The target is an acylphosphatase from Bacillaceae: MNIRIHLKMKGHVQGVGFRQFTQLTAIEYGLTGWVRNCEDGSVEVEVEGPKPRVDTFVSTLRKGPHRFSHVDSVEIAHKSALENDKQFKIQH

The starting nanobody, numbered sequentially along its chain, is: QVQLQESGGGLVQPGGSLRLSCAASGLTSSFRFYGWFRQAPGKEREFVAMIHRTLPSTDYADSVKGRFTISRDNGKNTVYLQMDSLKPEDTAVYYCAAIYFVRRGNLPVDVYESWGQGTQVTVSS

Backbone model:
Amino acid sequence: MNIRIHLKMKGHVQGVGFRQFTQLTAIEYGLTGWVRNCEDGSVEVEVEGPKPRVDTFVSTLRKGPHRFSHVDSVEIAHKSALENDKQFKIQH
Amino acid sequence: QVQLQESGGGLVQPGGSLRLSCAASGLTSSFRFYGWFRQAPGKEREFVAMIHRTLPSTDYADSVKGRFTISRDNGKNTVYLQMDSLKPEDTAVYYCAAIYFVRRGNLPVDVYESWGQGTQVTVSS
């Protein structure tokens, strides 16, 4: 069953390759959606796909691309509708 | 396993340019990103730039954005860092990295990095 979630990720997550890592991770998991930097220093993600893969994707993102990034918290909201994105994009 | 060898470091005046190279050898299809990191004396290692191995997707630390450009040549298994408008605060040992996914079956579940030995960049009058 496909789900769509919204994530707001806080910590040392900007200027550390996090958006690129998020996109690659989504591609490797077969997931679609988008990622962007927020002005408050957080990273915002929407991701869509099979629930088991979305759950593992979130777990992987908490670890980050390397040891010099750091995720302090993740706020998760479930979306009521799918968007049927065709790819996973970095939004600017 | 991938081995990484950096080159191209040296002494340069403020405002000058250098191009770093990092040659990857071994199982080069096994990782997903090249990265550049740096460590100044007495400071922690910090992120500089990252490029996906096969996609045109890049990211930069704010301190180098607009001045540094990461690129790759997959035919040579080499990643580059073009550093322009160099400043004394860019002085550091620069490290190349390969970023891998750890897999359980076909599902990626973790990430690790492999490092080169580093190349010194010194920006000084």

None of these binders has been made or tested, so every structure and outcome is a prediction.

The first mutant, F33Y in CDR1, ranks worse than the starting design, which remains the reference. F33 rests against the target's Q20, F21 and L24, whereas the tyrosine version cannot be placed reliably on the target. The added hydroxyl may be unwelcome on this largely nonpolar stretch of helix.

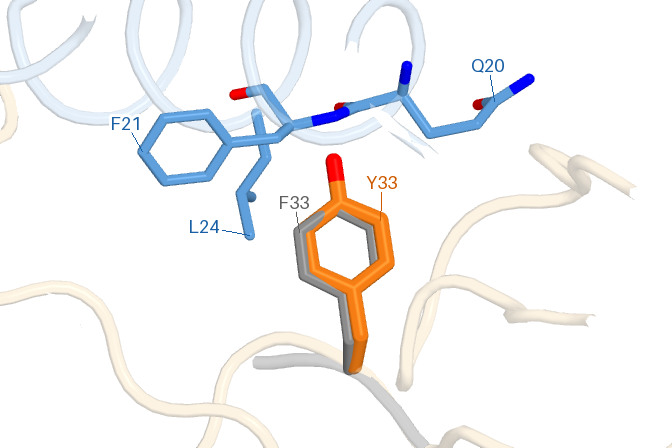
F33Y beside target Q20, F21 and L24, with the old side chain gray, the new one orange and target residues blue. The close-ups each come from a single predicted structure, whose polar contacts are dashed; a bond that most other predictions lack is treated as absent in the text.

S57T, in CDR2, is predicted to be strongly beneficial. Serine hydrogen-bonds to target Q23 and threonine only grazes it, so the local contact does not explain the gain. The nanobody shifts, however: its framework residue F47 gains a backbone hydrogen bond to target G15, and both F47 and M50 meet target Q20, while F33 leaves target F21. The branched side chain may favor this new seating. The S57T mutant becomes the reference.

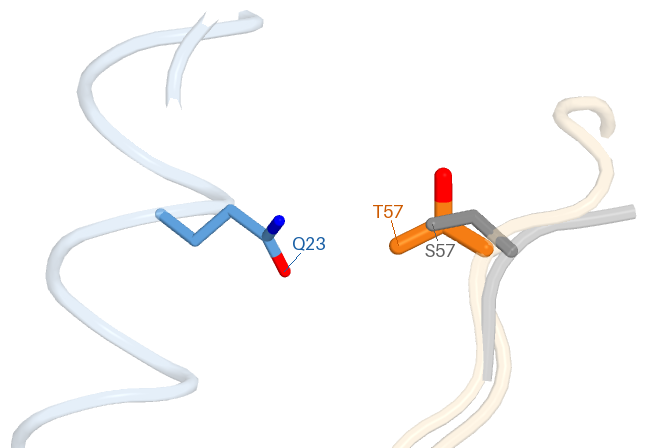
S57T with target Q23.

In CDR3, D110P ranks far worse. The aspartate forms a salt bridge with target K63, while proline finds no lasting partner, and the binder moves. Losing the charge pair is a likely cause, perhaps compounded by proline's constraint on the backbone. D110 stays.

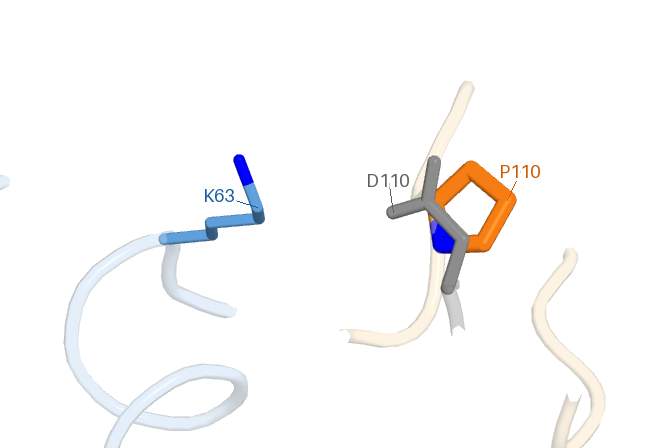
D110P next to target K63.

The CDR2 mutant D59T is predicted to bind more weakly. In the reference, D59 hydrogen-bonds to target Q20 and H92 and lies against Q20 and I90. Threonine keeps only the packing against Q20. The shifted binder gains a salt bridge from its D62 to target R19, but this apparently cannot replace the carboxylate's hydrogen bonds, and the mutation is dropped.

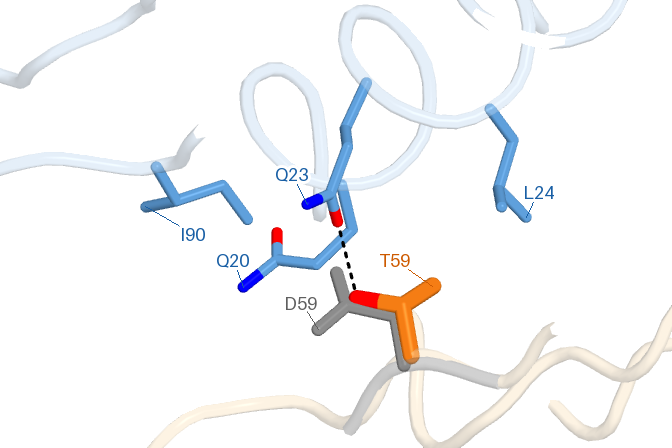
D59T among target Q20, Q23, L24 and I90.

M50L, also in CDR2, is far inferior by the score. Methionine lies across target Q20 and L24, and with leucine no dependable binding arrangement emerges. Both residues are hydrophobic, which suggests that shape matters: a slender, flexible chain may fit where a forked one cannot. The reference keeps M50.

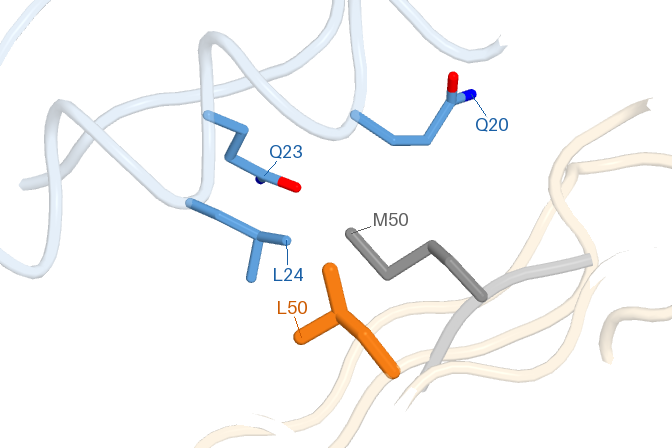
M50L with target Q20, Q23 and L24.

Back in CDR1, the Y34F mutant is predicted to bind more tightly. Tyrosine has no consistent contact with the target, but phenylalanine nestles among its G17, Q20, F21, L24 and P65. Removing the hydroxyl probably lets the ring enter this mostly nonpolar patch without the cost of burying a polar group. Y34F joins S57T in the new reference.

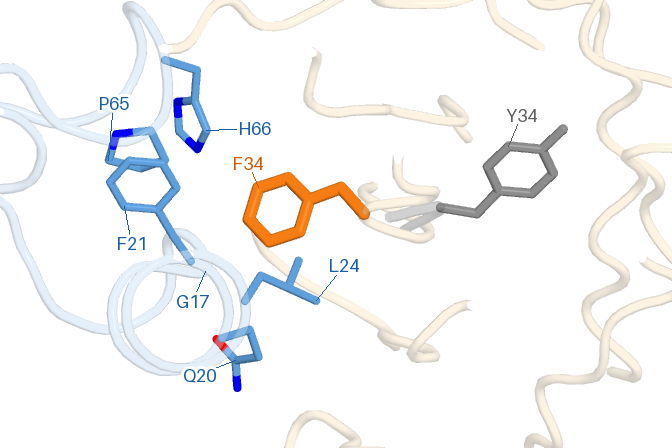
Y34F amid target G17, Q20, F21, L24, P65 and H66.

The CDR3 mutation N106G is predicted to be neutral. A backbone hydrogen bond from N106 to target R53 disappears, and the nanobody repositions, with its F37 and F47 trading target G17 for F68 and G15, respectively. These exchanges may roughly cancel, and the reference is unchanged.

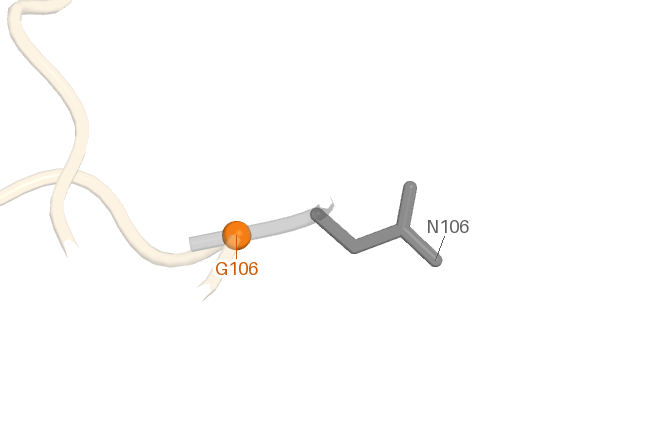
N106G, with no target residue near enough to be drawn.

F34R, in CDR1, is predicted to be strongly deleterious. Arginine keeps none of the ring's contacts around target F21, L24 and P65, and the binder's H52 and F101 lose touch with target I27 and Y29. Together with the tyrosine result, this suggests that the patch suits a plain hydrophobic ring better than a polar or charged tip. F34 is retained.

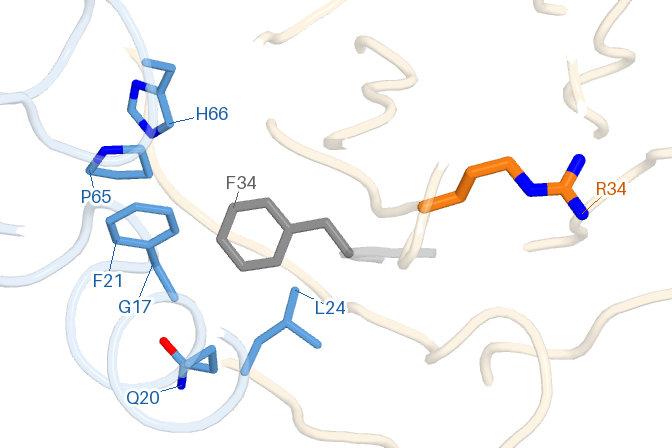
F34R amid target G17, Q20, F21, L24, P65 and H66.

With P108I in CDR3, the nanobody ranks far worse. Proline sits against target Y29. Isoleucine preserves that contact, adds a backbone hydrogen bond to Y29 and reaches target T60. Yet the whole binder shifts, and its F47 loses the hydrogen bond to target G15. Proline's rigid ring may set a loop shape that is worth more than the extra contacts, and it remains in place.

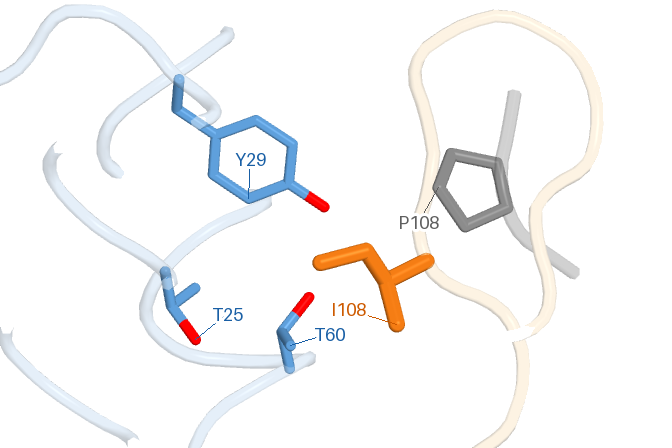
P108I beside target T25, Y29 and T60.

The CDR3 mutant Y100K is predicted to bind much more weakly and is set aside. Neither residue engages the target consistently, so direct contacts offer no explanation. Elsewhere, the binder's F37, F47 and M50 lose interactions with target G17, G15 and Q20, respectively, hinting that the tyrosine supports the binding surface from within the nanobody.

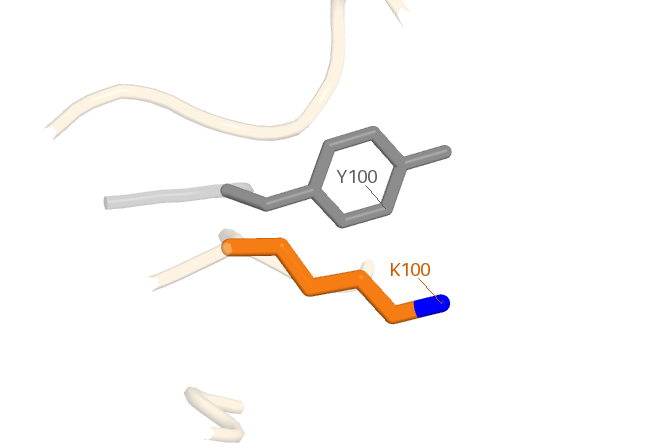
Y100K, with no target residue within drawing range.

By the score, D110Q in CDR3 is far inferior to the reference. The neutral amide only brushes target K63, where aspartate makes a salt bridge, and the binder shifts. Since glutamine and proline both lose this bridge and both fare badly, the negative charge is probably what matters. Aspartate is kept.

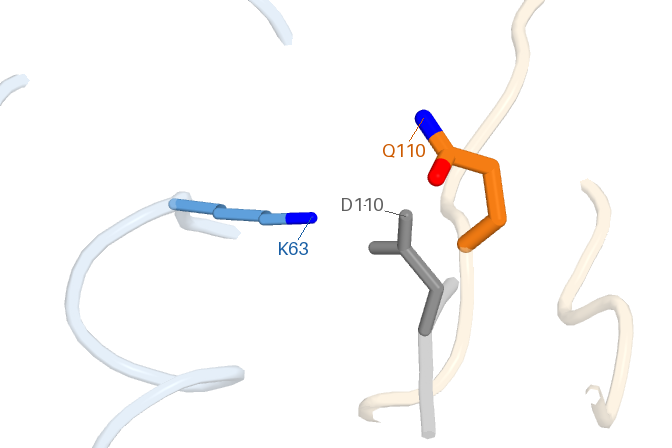
D110Q next to target K63.

F101E, also in CDR3, ranks far worse. The phenylalanine covers target T25, E28 and Y29, while the glutamate mutant yields no trustworthy model of the complex. It plausibly pays twice, giving up a broad ring and bringing a negative charge toward target E28. F101 stays.

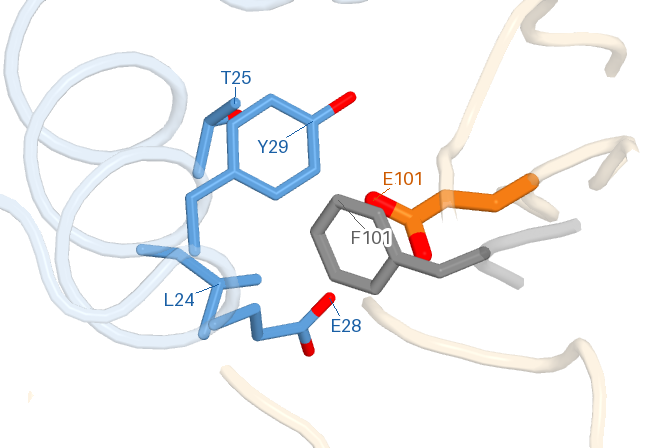
F101E with target L24, T25, E28 and Y29.

N106E, in the same loop, is predicted to be highly deleterious and is not adopted. The backbone hydrogen bond to target R53 is lost, and glutamate forms no salt bridge in its place. Glycine loses that bond without penalty, so the cause probably lies elsewhere. The longer, charged side chain may disturb the loop, consistent with the binder's F101 parting from target Y29.

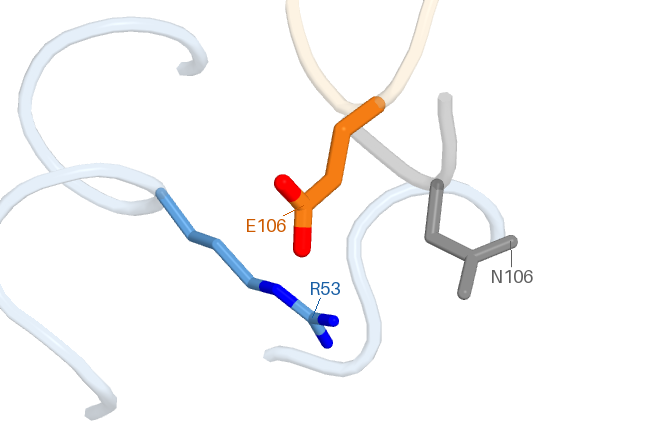
N106E beside target R53.

Its neighbor's mutation, L107F, is predicted to make the nanobody bind much more weakly. Leucine leans on target R53, whereas phenylalanine merely skims target P52 and T56. Contacts with target G15, G17 and I27 also drop away. The bulkier ring seems to fit this helix poorly, and the reference keeps leucine.

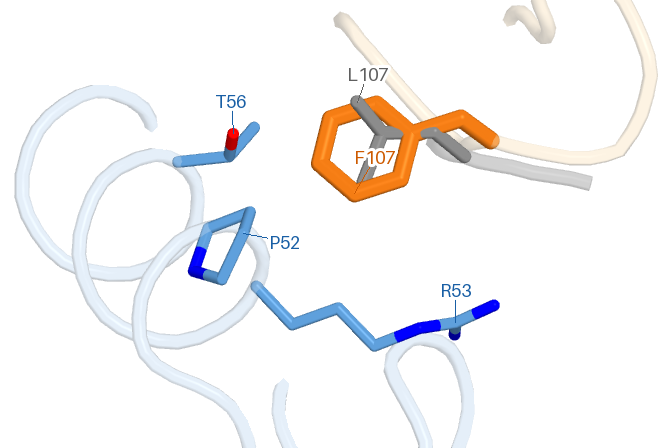
L107F near target P52, R53 and T56.

R32K, in CDR1, ranks far worse. Both side chains form a salt bridge with target E28, so charge alone cannot account for the result. The binder's H52 and L55 lose target I27, and its F37 loses target G17. Arginine's broader, flat tip may hold a geometry that lysine cannot, and R32 is retained.

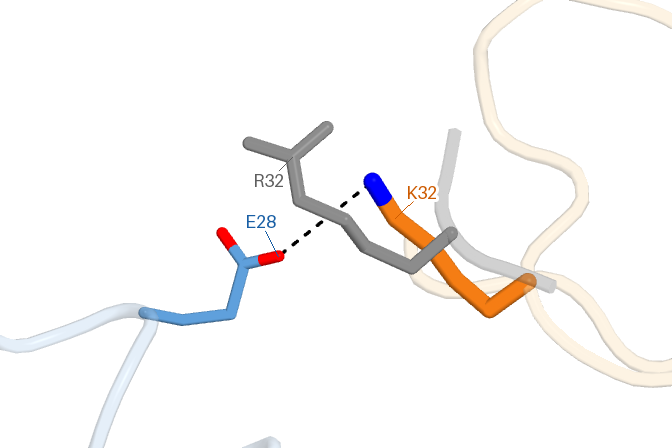
R32K with target E28.

The CDR3 mutant P108E is inferior by the score. Glutamate gives up proline's contact with target Y29 and only grazes target T56. The flanking L107 and V109 gain backbone hydrogen bonds to target T56 and K63, but CDR2 loses its packing against target I27. As with isoleucine, new bonds seem not to make up for proline's shape, and P108 stays.

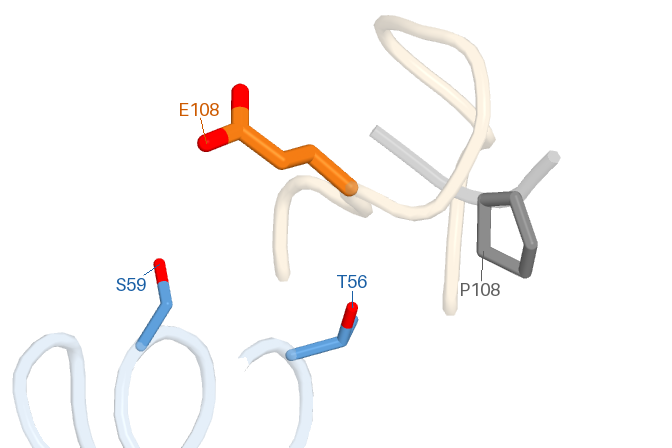
P108E near target T56 and S59.

For F33M in CDR1, the predicted effect is strongly deleterious. In the current reference F33 makes only glancing contact with target L24, and methionine meets it more fully. Meanwhile, the binder's F37, H52 and D59 lose target G17, I27 and I90, respectively. Given the earlier tyrosine result, an unmodified phenyl ring may be needed here to shape CDR1. The mutation is left out.

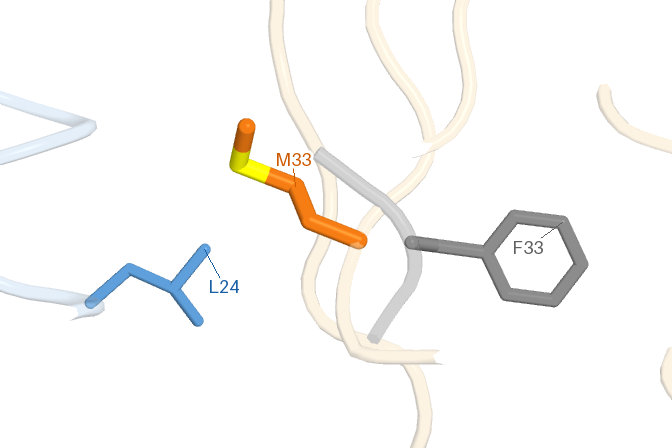
F33M beside target L24.

The best design overall carries S57T and Y34F, ranks far better than the start and has a confidently predicted interface: QVQLQESGGGLVQPGGSLRLSCAASGLTSSFRFFGWFRQAPGKEREFVAMIHRTLPTTDYADSVKGRFTISRDNGKNTVYLQMDSLKPEDTAVYYCAAIYFVRRGNLPVDVYESWGQGTQVTVSS

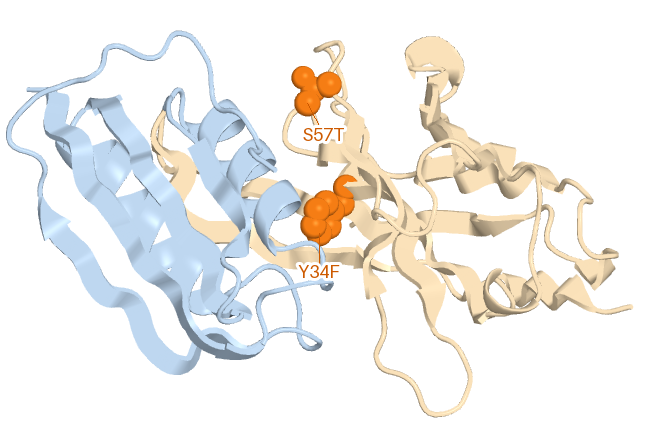
The final complex, with the target pale blue, the nanobody pale orange and the side chains from Y34F and S57T as orange spheres.

Against this target, the predictions favor a hydrophobic surface laid along the helix from Q20 to Y29. Phenylalanine at binder position 34 fills the patch around target F21 and L24, supported by I99 and a flexible methionine at 50. The binder's F101 ring and P108 cover target Y29, its H52 and L55 meet target I27, and leucine at 107 suits target R53. The framework aromatics F37, F47 and W115 extend the interface over the target loops at G15 to G17 and H66 to F68.

Around that core, the favored polar partners are arginines at binder positions 32 and 103 for target E28, aspartate at 110 for target K63, and aspartate at 59 for target Q20. The predictions also prefer T57, F33 and Y100 in the binder, although these have little or no contact with the target. They disfavor polar or charged replacements for the phenylalanines at 33, 34 and 101, removal of the charge at 59 or 110, and glutamate at 106 or 108. Even conservative swaps such as M50L and R32K call for caution, and a new local contact is no assurance of a better ranking when the rest of the interface changes with it.